Substitutions in a nanobody against a bacterial HNH endonuclease

The target is a bacterial HNH endonuclease, or possibly one domain of it, from a family of enzymes that cut nucleic acids.

Target sequence: MSNFDNQQVKRVSEFVQKYMRDNKIDKMSADECAEILASNGILSNTVGPKPGFNFRQMLRDGRDGIIDLVDGAYQVRPKAKWIIFNNPNKKTSP

Starting nanobody: QVQLVESGGGVVQTGDSLMLSCTVSGHSFSSYVMGWFRQTPRKQREFVAAILPGVDITIYGNSVKGRFTVSRDNAKNMVYLRMNSLKPEDTAVYFCAVGRKSLAILEDPESYGYWGQGTQVTVSS

Backbone model:
């Protein structure tokens, strides 16, 4: 069982995607996402042994299929750093 | 059901260019990662390229970076792989694939839920 649910994942995904769209950012690291989420009261960045741990746990739980994956989150290879890409649909409003 | 059909394979010479096409049937695939993989008879499938949904960000395997280009045409439900400066080492069966909604790892074949039958590319010396 995850410490997160899909409602939280949806809120996180929408905020990060809106943030990137509003600021014309193509991609963010997991640490950058964790910081903006905490600064805006969306997801705490003080859980676990270091900054970024909480958000990365959400990403890992999504990769493992326990919850939905955060929108735009990818690793190129196993164990590579997470990258969160701005993912607007070109044929619909961002 | 989603179906993928690759085309455009054939026999070419070292240094030639070739373009593969993948026709995807079913729902629109504009919101999915699309990938290209290749395989020789005694090796595991090797990641070639992926194109991400939305903004068409592209990722390439190290062995093809700078020579291959992946693109998509969402209106036609097609994905393309342009292969330039072909080498004998590029000889393989090439597969297109649709990423799962839960895809996290771009180079992992298990992250892809639908696969084409493949098209053979043979590069002569």
């Amino acid at each position: 069982m995850s410490n997160f649910d899909n409602q939280q994942v949806k809120r996180v995904s929408e905020f990060v995607q809106k943030y990137m769209r509003d600021n014309k950012i193509d991609k963010m690291s997991a640490d950058e996402c964790a910081e903006i989420l905490a600064s805006n009261g969306i997801l705490s960045n003080t859980v676990g042994p270091k900054p970024g741990f909480n958000f990365r746990q959400m990403l890992r739980d999504g990769r493992d299929g326990i919850i939905d994956l955060v929108d735009g989150a990818y690793q190129v290879r196993p164990k590579a750093k997470w990258i969160i890409f701005n993912n607007p649909n070109k044929k619909t409003s961002p | 059901q989603v179906q993928l059909v690759e085309s455009g394979g054939g026999v070419v010479q070292t240094g030639d260019s070739l373009m593969l096409s993948c026709t995807v049937s079913g729902h629109s695939f504009s919101s999915y990662v699309m990938g290209w993989f290749r395989q020789t008879p005694r090796k595991q499938r090797e990641f070639v390229a992926a194109i991400l949904p939305g903004v068409d960000i592209t990722i390439y395997g190290n062995s093809v970076k700078g020579r291959f280009t992946v693109s998509r045409d969402n209106a036609k439900n097609m994905v393309y792989l342009r292969m330039n400066s072909l080498k004998p080492e590029d000889t393989a069966v090439y597969f297109c694939a649709v990423g799962r909604k839960s895809l996290a790892i771009l180079e992992d074949p298990e992250s892809y839920g639908y696969w084409g039958q493949g098209t053979q590319v043979t590069v002569s010396s």

The site is mostly loop, centered on the target's Tyr74 to Pro78, with Arg63 on a helix and Trp82, Phe85 and Pro88 also taking part. Both chains are numbered sequentially, without an antibody numbering scheme. All structures and outcomes here are computed, and none has been checked by experiment.

At the start, the nanobody's CDR3 forms backbone hydrogen bonds with the target's Gln75 and Val76, CDR2 lies against Phe85, and CDR1 touches Tyr74. Each step makes substitutions in the best nanobody so far, called the template, and is compared with it.

What does Y32F+S102N+G113A do to the starting design? Result: it is predicted to bind better and becomes the template. In CDR3, Ser102 only grazes the target's Leu69, whereas the longer Asn102 hydrogen-bonds to the backbone of the target's Arg63 and rests against Gly65. Positions 32 in CDR1 and 113 in CDR3 have no steady contact before or after. The new bond is a plausible cause, although the three substitutions are not separated.

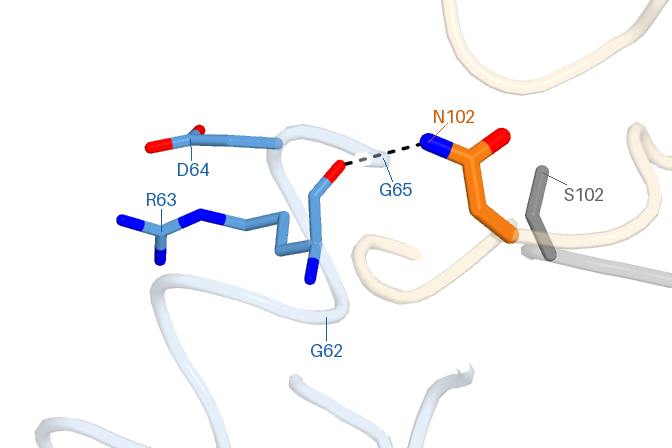
S102N beside the target's Gly62 to Gly65, with the old side chain gray, the new one orange and target residues blue. In every panel, a dashed line is a polar contact in that particular model; the text follows the consensus of the predictions, so the two can differ.

How does L103M+E107Y, both in CDR3, fare? Result: the pair is computed to be unfavorable, and the template stays. Leu103 packs against the target's Tyr74, which the more flexible methionine only brushes. Tyr107 keeps the glutamate's contacts with the target's Val76 and Arg77 but offers the arginine no negative charge. The nanobody's Asn102 also loses its hydrogen bond.

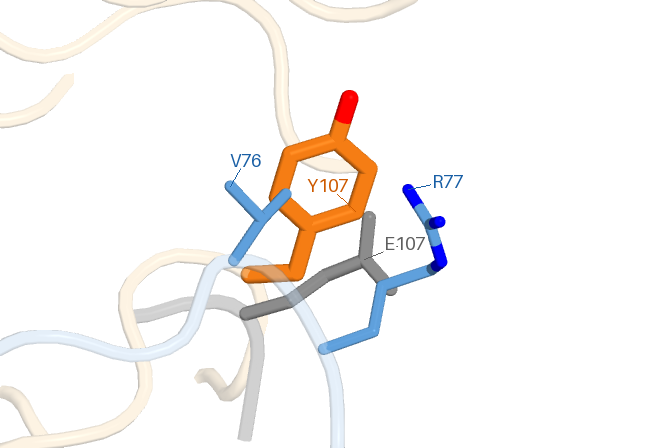
E107Y with the target's Val76 and Arg77.

What about L52V+A104I, shrinking a CDR2 side chain and enlarging one in CDR3? Result: predicted binding is much worse. Val52 still meets the target's Tyr74 and Phe85, and Ile104 adds Leu69 and Tyr74 to the alanine's partners, Arg63 and Trp82. However, the nanobody's Asn102 and Ile105 lose their contacts with the target's Arg63, so the extra bulk may displace its neighbors.

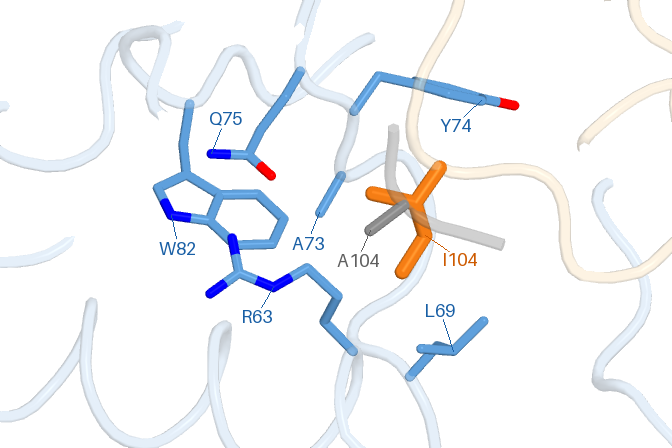
A104I among the target's Arg63, Leu69, Tyr74 and Trp82.

And if those loops receive L52I+L103K? Result: this design is predicted to bind much better and becomes the template. The pose shifts. Ile52 keeps the target's Phe85 but leaves Tyr74, which Lys103 barely reaches. The nanobody's Val55 gains the target's Asp26 and Asn86, while Asn102 loses its bond to Arg63. The benefit may come from reseating the nanobody, since neither new side chain gains much itself.

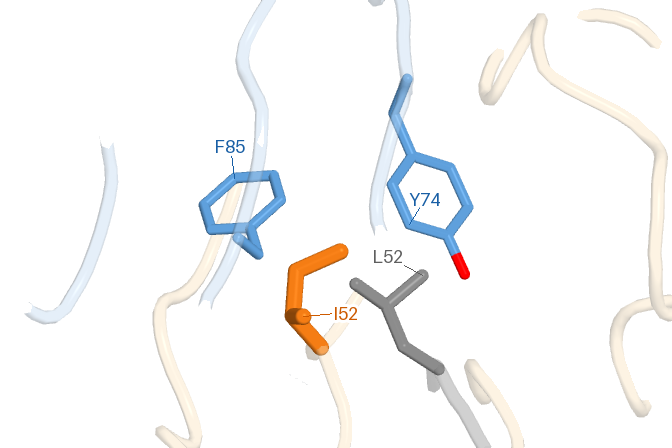
L52I with the target's Tyr74 and Phe85.

What happens with P53L+K101R? Result: it is computed to be favorable, and both substitutions enter the template. In CDR2, Pro53 brushes the target's Asn86 and Asn87, while Leu53 has no steady partner. In CDR3, Lys101 grazes the target's Lys91, Thr92 and Pro94, whereas Arg101 just reaches the oppositely charged Asp68. The likelier gains are indirect: the nanobody's Phe32 now packs against the target's Asn87, and Asn102 hydrogen-bonds to Asp68.

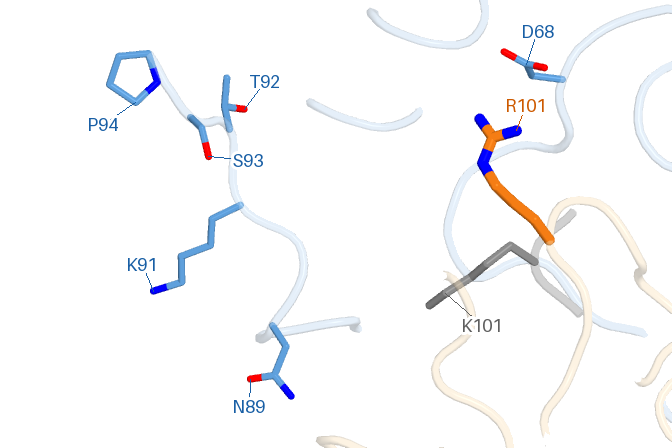
K101R with the target's Asp68 and Lys91 to Pro94.

How do two tyrosines in CDR3, R101Y+K103Y, compare? Result: they are predicted to bind much worse. Tyr101 leaves the target's Asp68 to pack and hydrogen-bond with Lys91, and Tyr103 is as marginal as the lysine. The nanobody's Asn102 loses its bond to Asp68, perhaps because two flanking positive charges help hold the loop near that acid.

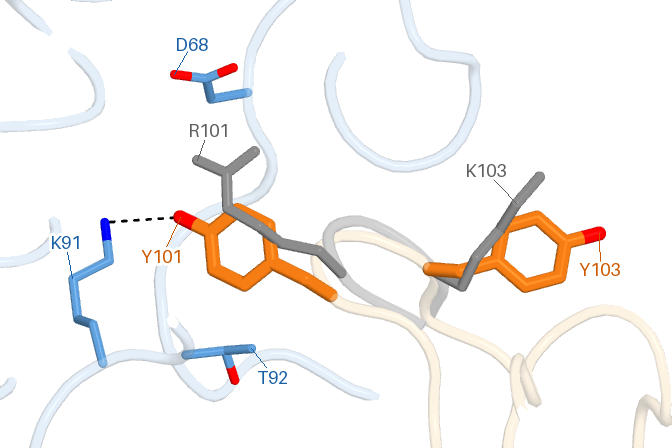
R101Y+K103Y with the target's Asp68, Lys91 and Thr92.

What follows from N102S+A104F? Result: the change is computed to be strongly unfavorable. Asn102 hydrogen-bonds to the target's Asp68 and the backbone of Leu69, whereas the shorter serine holds nothing. Phe104 keeps its backbone bond to the target's Gln75 but exchanges Arg63, Leu69 and Trp82 for Tyr74, suggesting that the ring cannot fit where alanine sits.

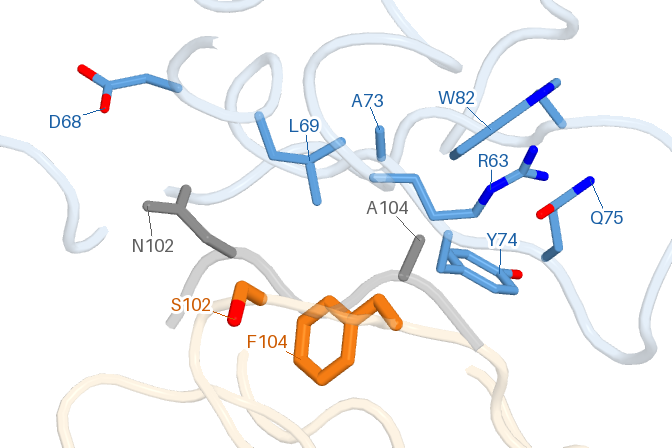
N102S+A104F with the target's Arg63, Asp68, Leu69, Tyr74 and Trp82.

Where does F32A+V33I+I52E, spanning CDR1 and CDR2, lead? Result: to a design predicted to bind worse. Ala32 scarcely reaches the target's Asn87, which the phenylalanine packs against, while Ile33 keeps Tyr74. Glu52 still meets the target's Phe85, but placing a charge against that nonpolar ring is probably costly. The bond from the nanobody's Asn102 to Asp68 is also lost.

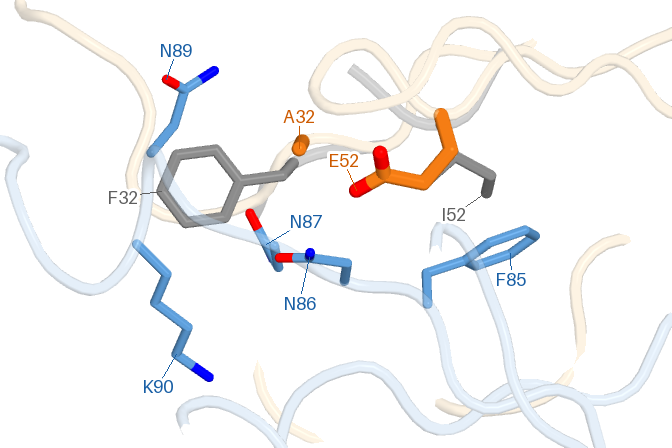
F32A+I52E with the target's Phe85 and Asn87.

What if F32Y+I52L restores two starting residues? Result: the reversion is computed to be unfavorable. Tyr32, with its added hydroxyl, leaves the target's Asn87 and only brushes Lys91. Leu52 keeps the target's Phe85 and regains Tyr74. At least one of Phe32 and Ile52 therefore seems to help the template, though we cannot say which.

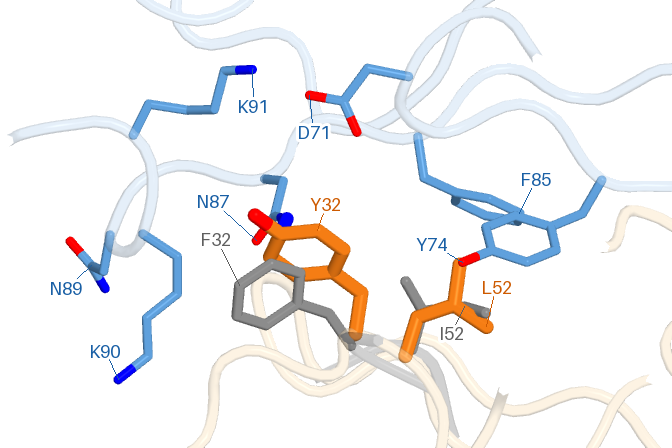
F32Y+I52L with the target's Tyr74, Phe85, Asn87 and Lys91.

What does CDR3 make of N102Y+L106Y? Result: the design is predicted to bind much worse, and no reliable pose emerges. In the template, Asn102 bonds to the target's Asp68 and Leu69, while Leu106 lies against Tyr74 and Val76. Large rings could crowd either place, but there are no dependable new contacts to inspect.

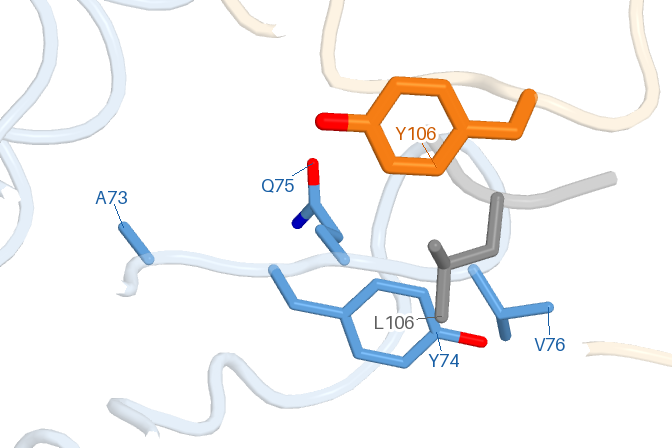
L106Y with the target's Ala73 to Val76.

How about I57P+N102M, in CDR2 and CDR3? Result: the computed effect is strongly unfavorable. Pro57 keeps the isoleucine's contact with the target's Phe85. Met102 still lies against the target's Asp68 and Leu69 but lacks the amide and makes neither hydrogen bond, suggesting that filling this space is not enough. The nanobody's Phe32, Val55 and Leu106 also lose some packing.

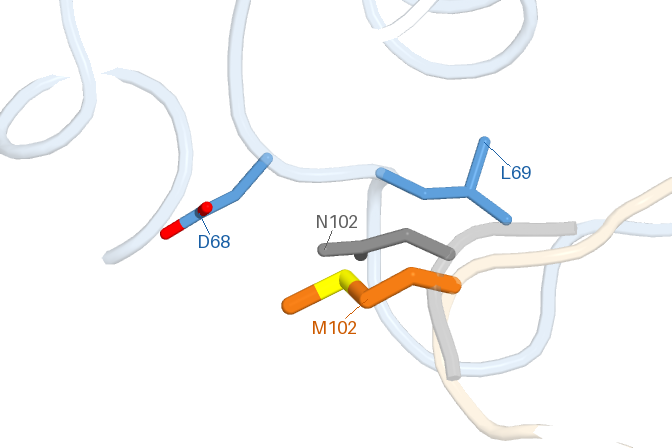
N102M with the target's Asp68 and Leu69.

What comes of V33A+K103N+L106F? Result: binding is predicted to be much worse, with no trustworthy placement of the nanobody. In the template, Val33 and Leu106 both pack against the target's Tyr74, and Lys103 grazes it. Shrinking the first while enlarging the second may spoil the fit around that ring.

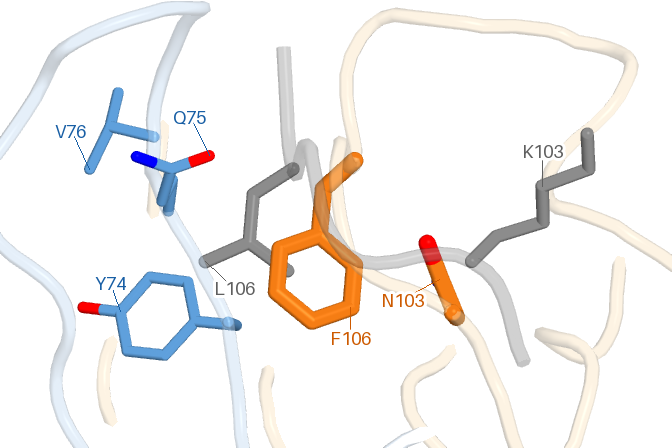
K103N+L106F with the target's Tyr74, Gln75 and Val76.

What is the effect of I57D+L106I? Result: it is computed to be strongly unfavorable. Asp57 trades packing against the target's Phe85 for a salt bridge with Lys27. Ile106 keeps the leucine's contacts and adds a backbone bond to the target's Val76, but the nanobody's Asn102 loses its bond to Asp68. The new polar contacts apparently do not repay the losses.

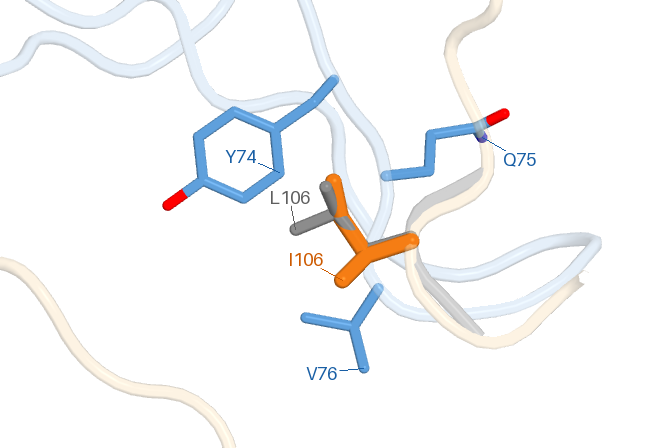
L106I with the target's Tyr74, Gln75 and Val76.

How does V33I+K103H perform? Result: this pair is predicted to bind much worse. Ile33 meets the target's Tyr74 as valine does, and His103, like lysine, only skims Leu69 and Tyr74, so their own contacts do not explain the drop. Elsewhere, the nanobody's Asn102 loses its bond to the target's Asp68, and Ala104 leaves Arg63.

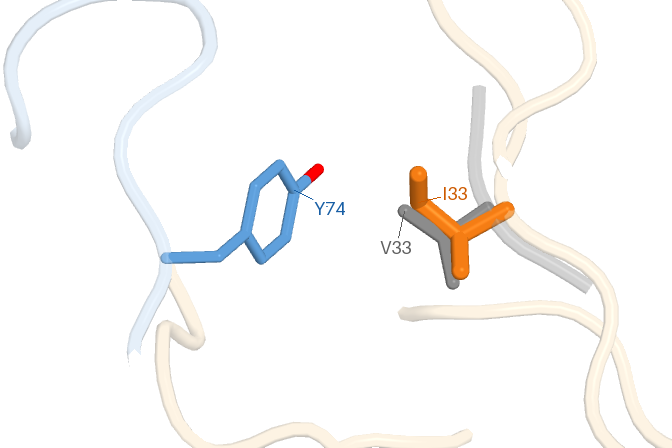
V33I with the target's Tyr74.

And S31N+I105L, in CDR1 and CDR3? Result: it is computed to be unfavorable. Ser31 grazes the target's Tyr74, whereas Asn31 rests against Ser93. Leu105 adds the target's Arg63 to the isoleucine's partners, Gln75, Arg77 and Pro78. Once more the nanobody's Asn102 loses its bond to Asp68, which may outweigh the added packing.

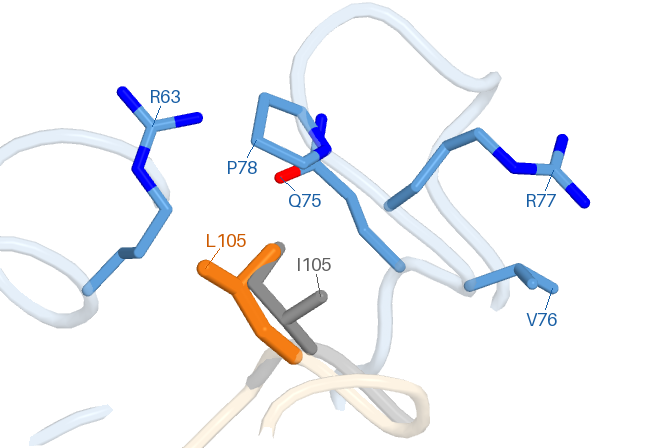
I105L with the target's Arg63 and Gln75 to Pro78.

What does G54S+I57A+L106D bring? Result: predicted binding is much worse, and the pose is uncertain. In the template, Gly54 barely meets the target's Pro88, Ile57 covers Phe85, and Leu106 covers Tyr74 and Val76. Alanine would remove nonpolar surface, and aspartate would press a charge against a hydrophobic patch, either of which could hurt.

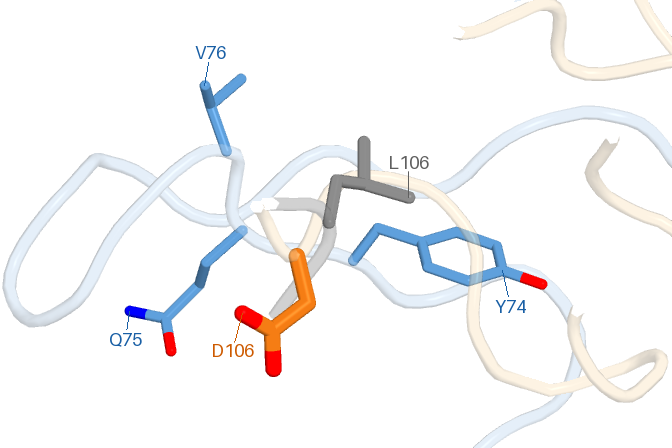
L106D laid onto the template's pose, with the target's Tyr74 to Val76.

How does N102K+L106Y+E107L, all in CDR3, turn out? Result: it is computed to be strongly unfavorable and yields no dependable complex. Lysine might in principle pair with the target's Asp68, but it replaces the doubly hydrogen-bonded Asn102. Tyrosine again enlarges position 106, and leucine cannot form the salt bridge that the template's Glu107 makes with the target's Arg77.

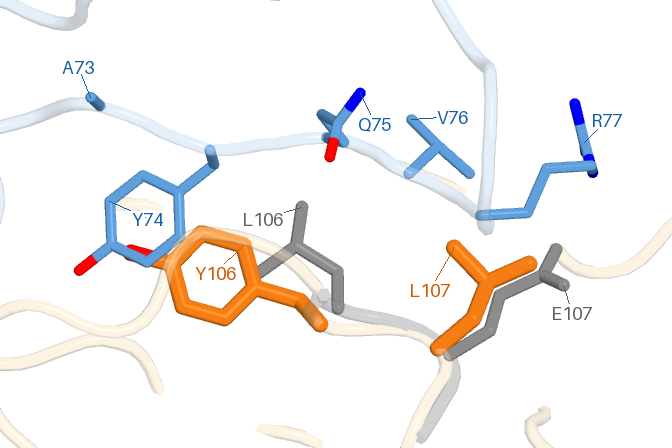
L106Y+E107L laid onto the template's pose, with the target's Ala73 to Arg77.

What happens with F32Y+V33P+V55I? Result: the design is predicted to bind much worse. Tyr32 leaves the target's Asn87 for Ser93, and Ile55 keeps Asp26 but exchanges Asn86 for Phe85. Pro33 still meets the target's Tyr74, although proline restricts the backbone and might distort CDR1. The contacts do not single out a cause.

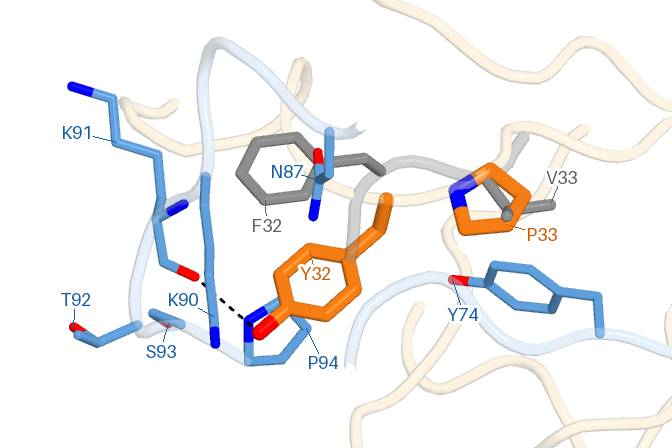
F32Y+V33P with the target's Tyr74, Asn87 and Ser93.

The best design overall is the template from the fifth step, carrying Y32F+L52I+P53L+K101R+S102N+L103K+G113A. It is predicted to bind much better than the starting nanobody, with a confidently modelled interface.

Final nanobody: QVQLVESGGGVVQTGDSLMLSCTVSGHSFSSFVMGWFRQTPRKQREFVAAIILGVDITIYGNSVKGRFTVSRDNAKNMVYLRMNSLKPEDTAVYFCAVGRRNKAILEDPESYAYWGQGTQVTVSS

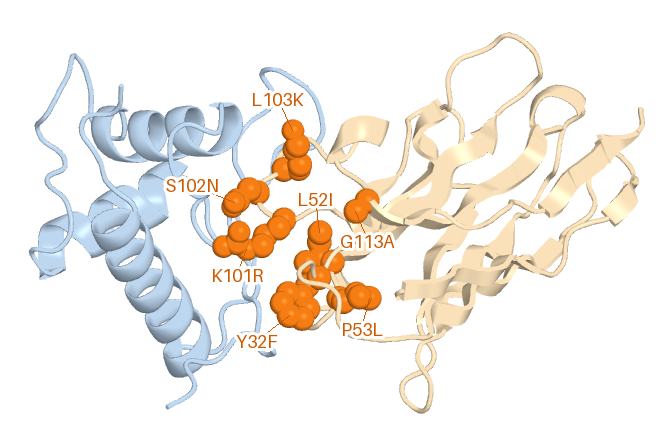
The final complex, with the target pale blue, the nanobody pale orange and side chains that differ from the start as orange spheres.

What, then, does this target want? With the caution that substitutions always come in groups, the predictions favor a CDR3 whose residues 104, 106 and 107 bond through their backbone to the target's Gln75 and Val76. They favor a small Ala104 beside the target's Arg63, Leu69 and Trp82, Ile105 against Arg77 and Pro78, an aliphatic Leu106 over Tyr74 and Val76, and an acidic Glu107 opposite Arg77. At 102 they favor an asparagine bonding to the target's Asp68 and Leu69, flanked by basic residues at 101 and 103.

Outside CDR3, they favor nonpolar side chains: Phe32 against the target's Asn87, Val33 against Tyr74, Ile52 and Ile57 on Phe85, Val55 by Asp26 and Asn86, and Ile59 on Val76. They disfavor designs with extra bulk at 104, rings at 106, or acids at 52, 57 or 106, and those that gain a contact at the expense of the bond between the nanobody's Asn102 and the target's Asp68.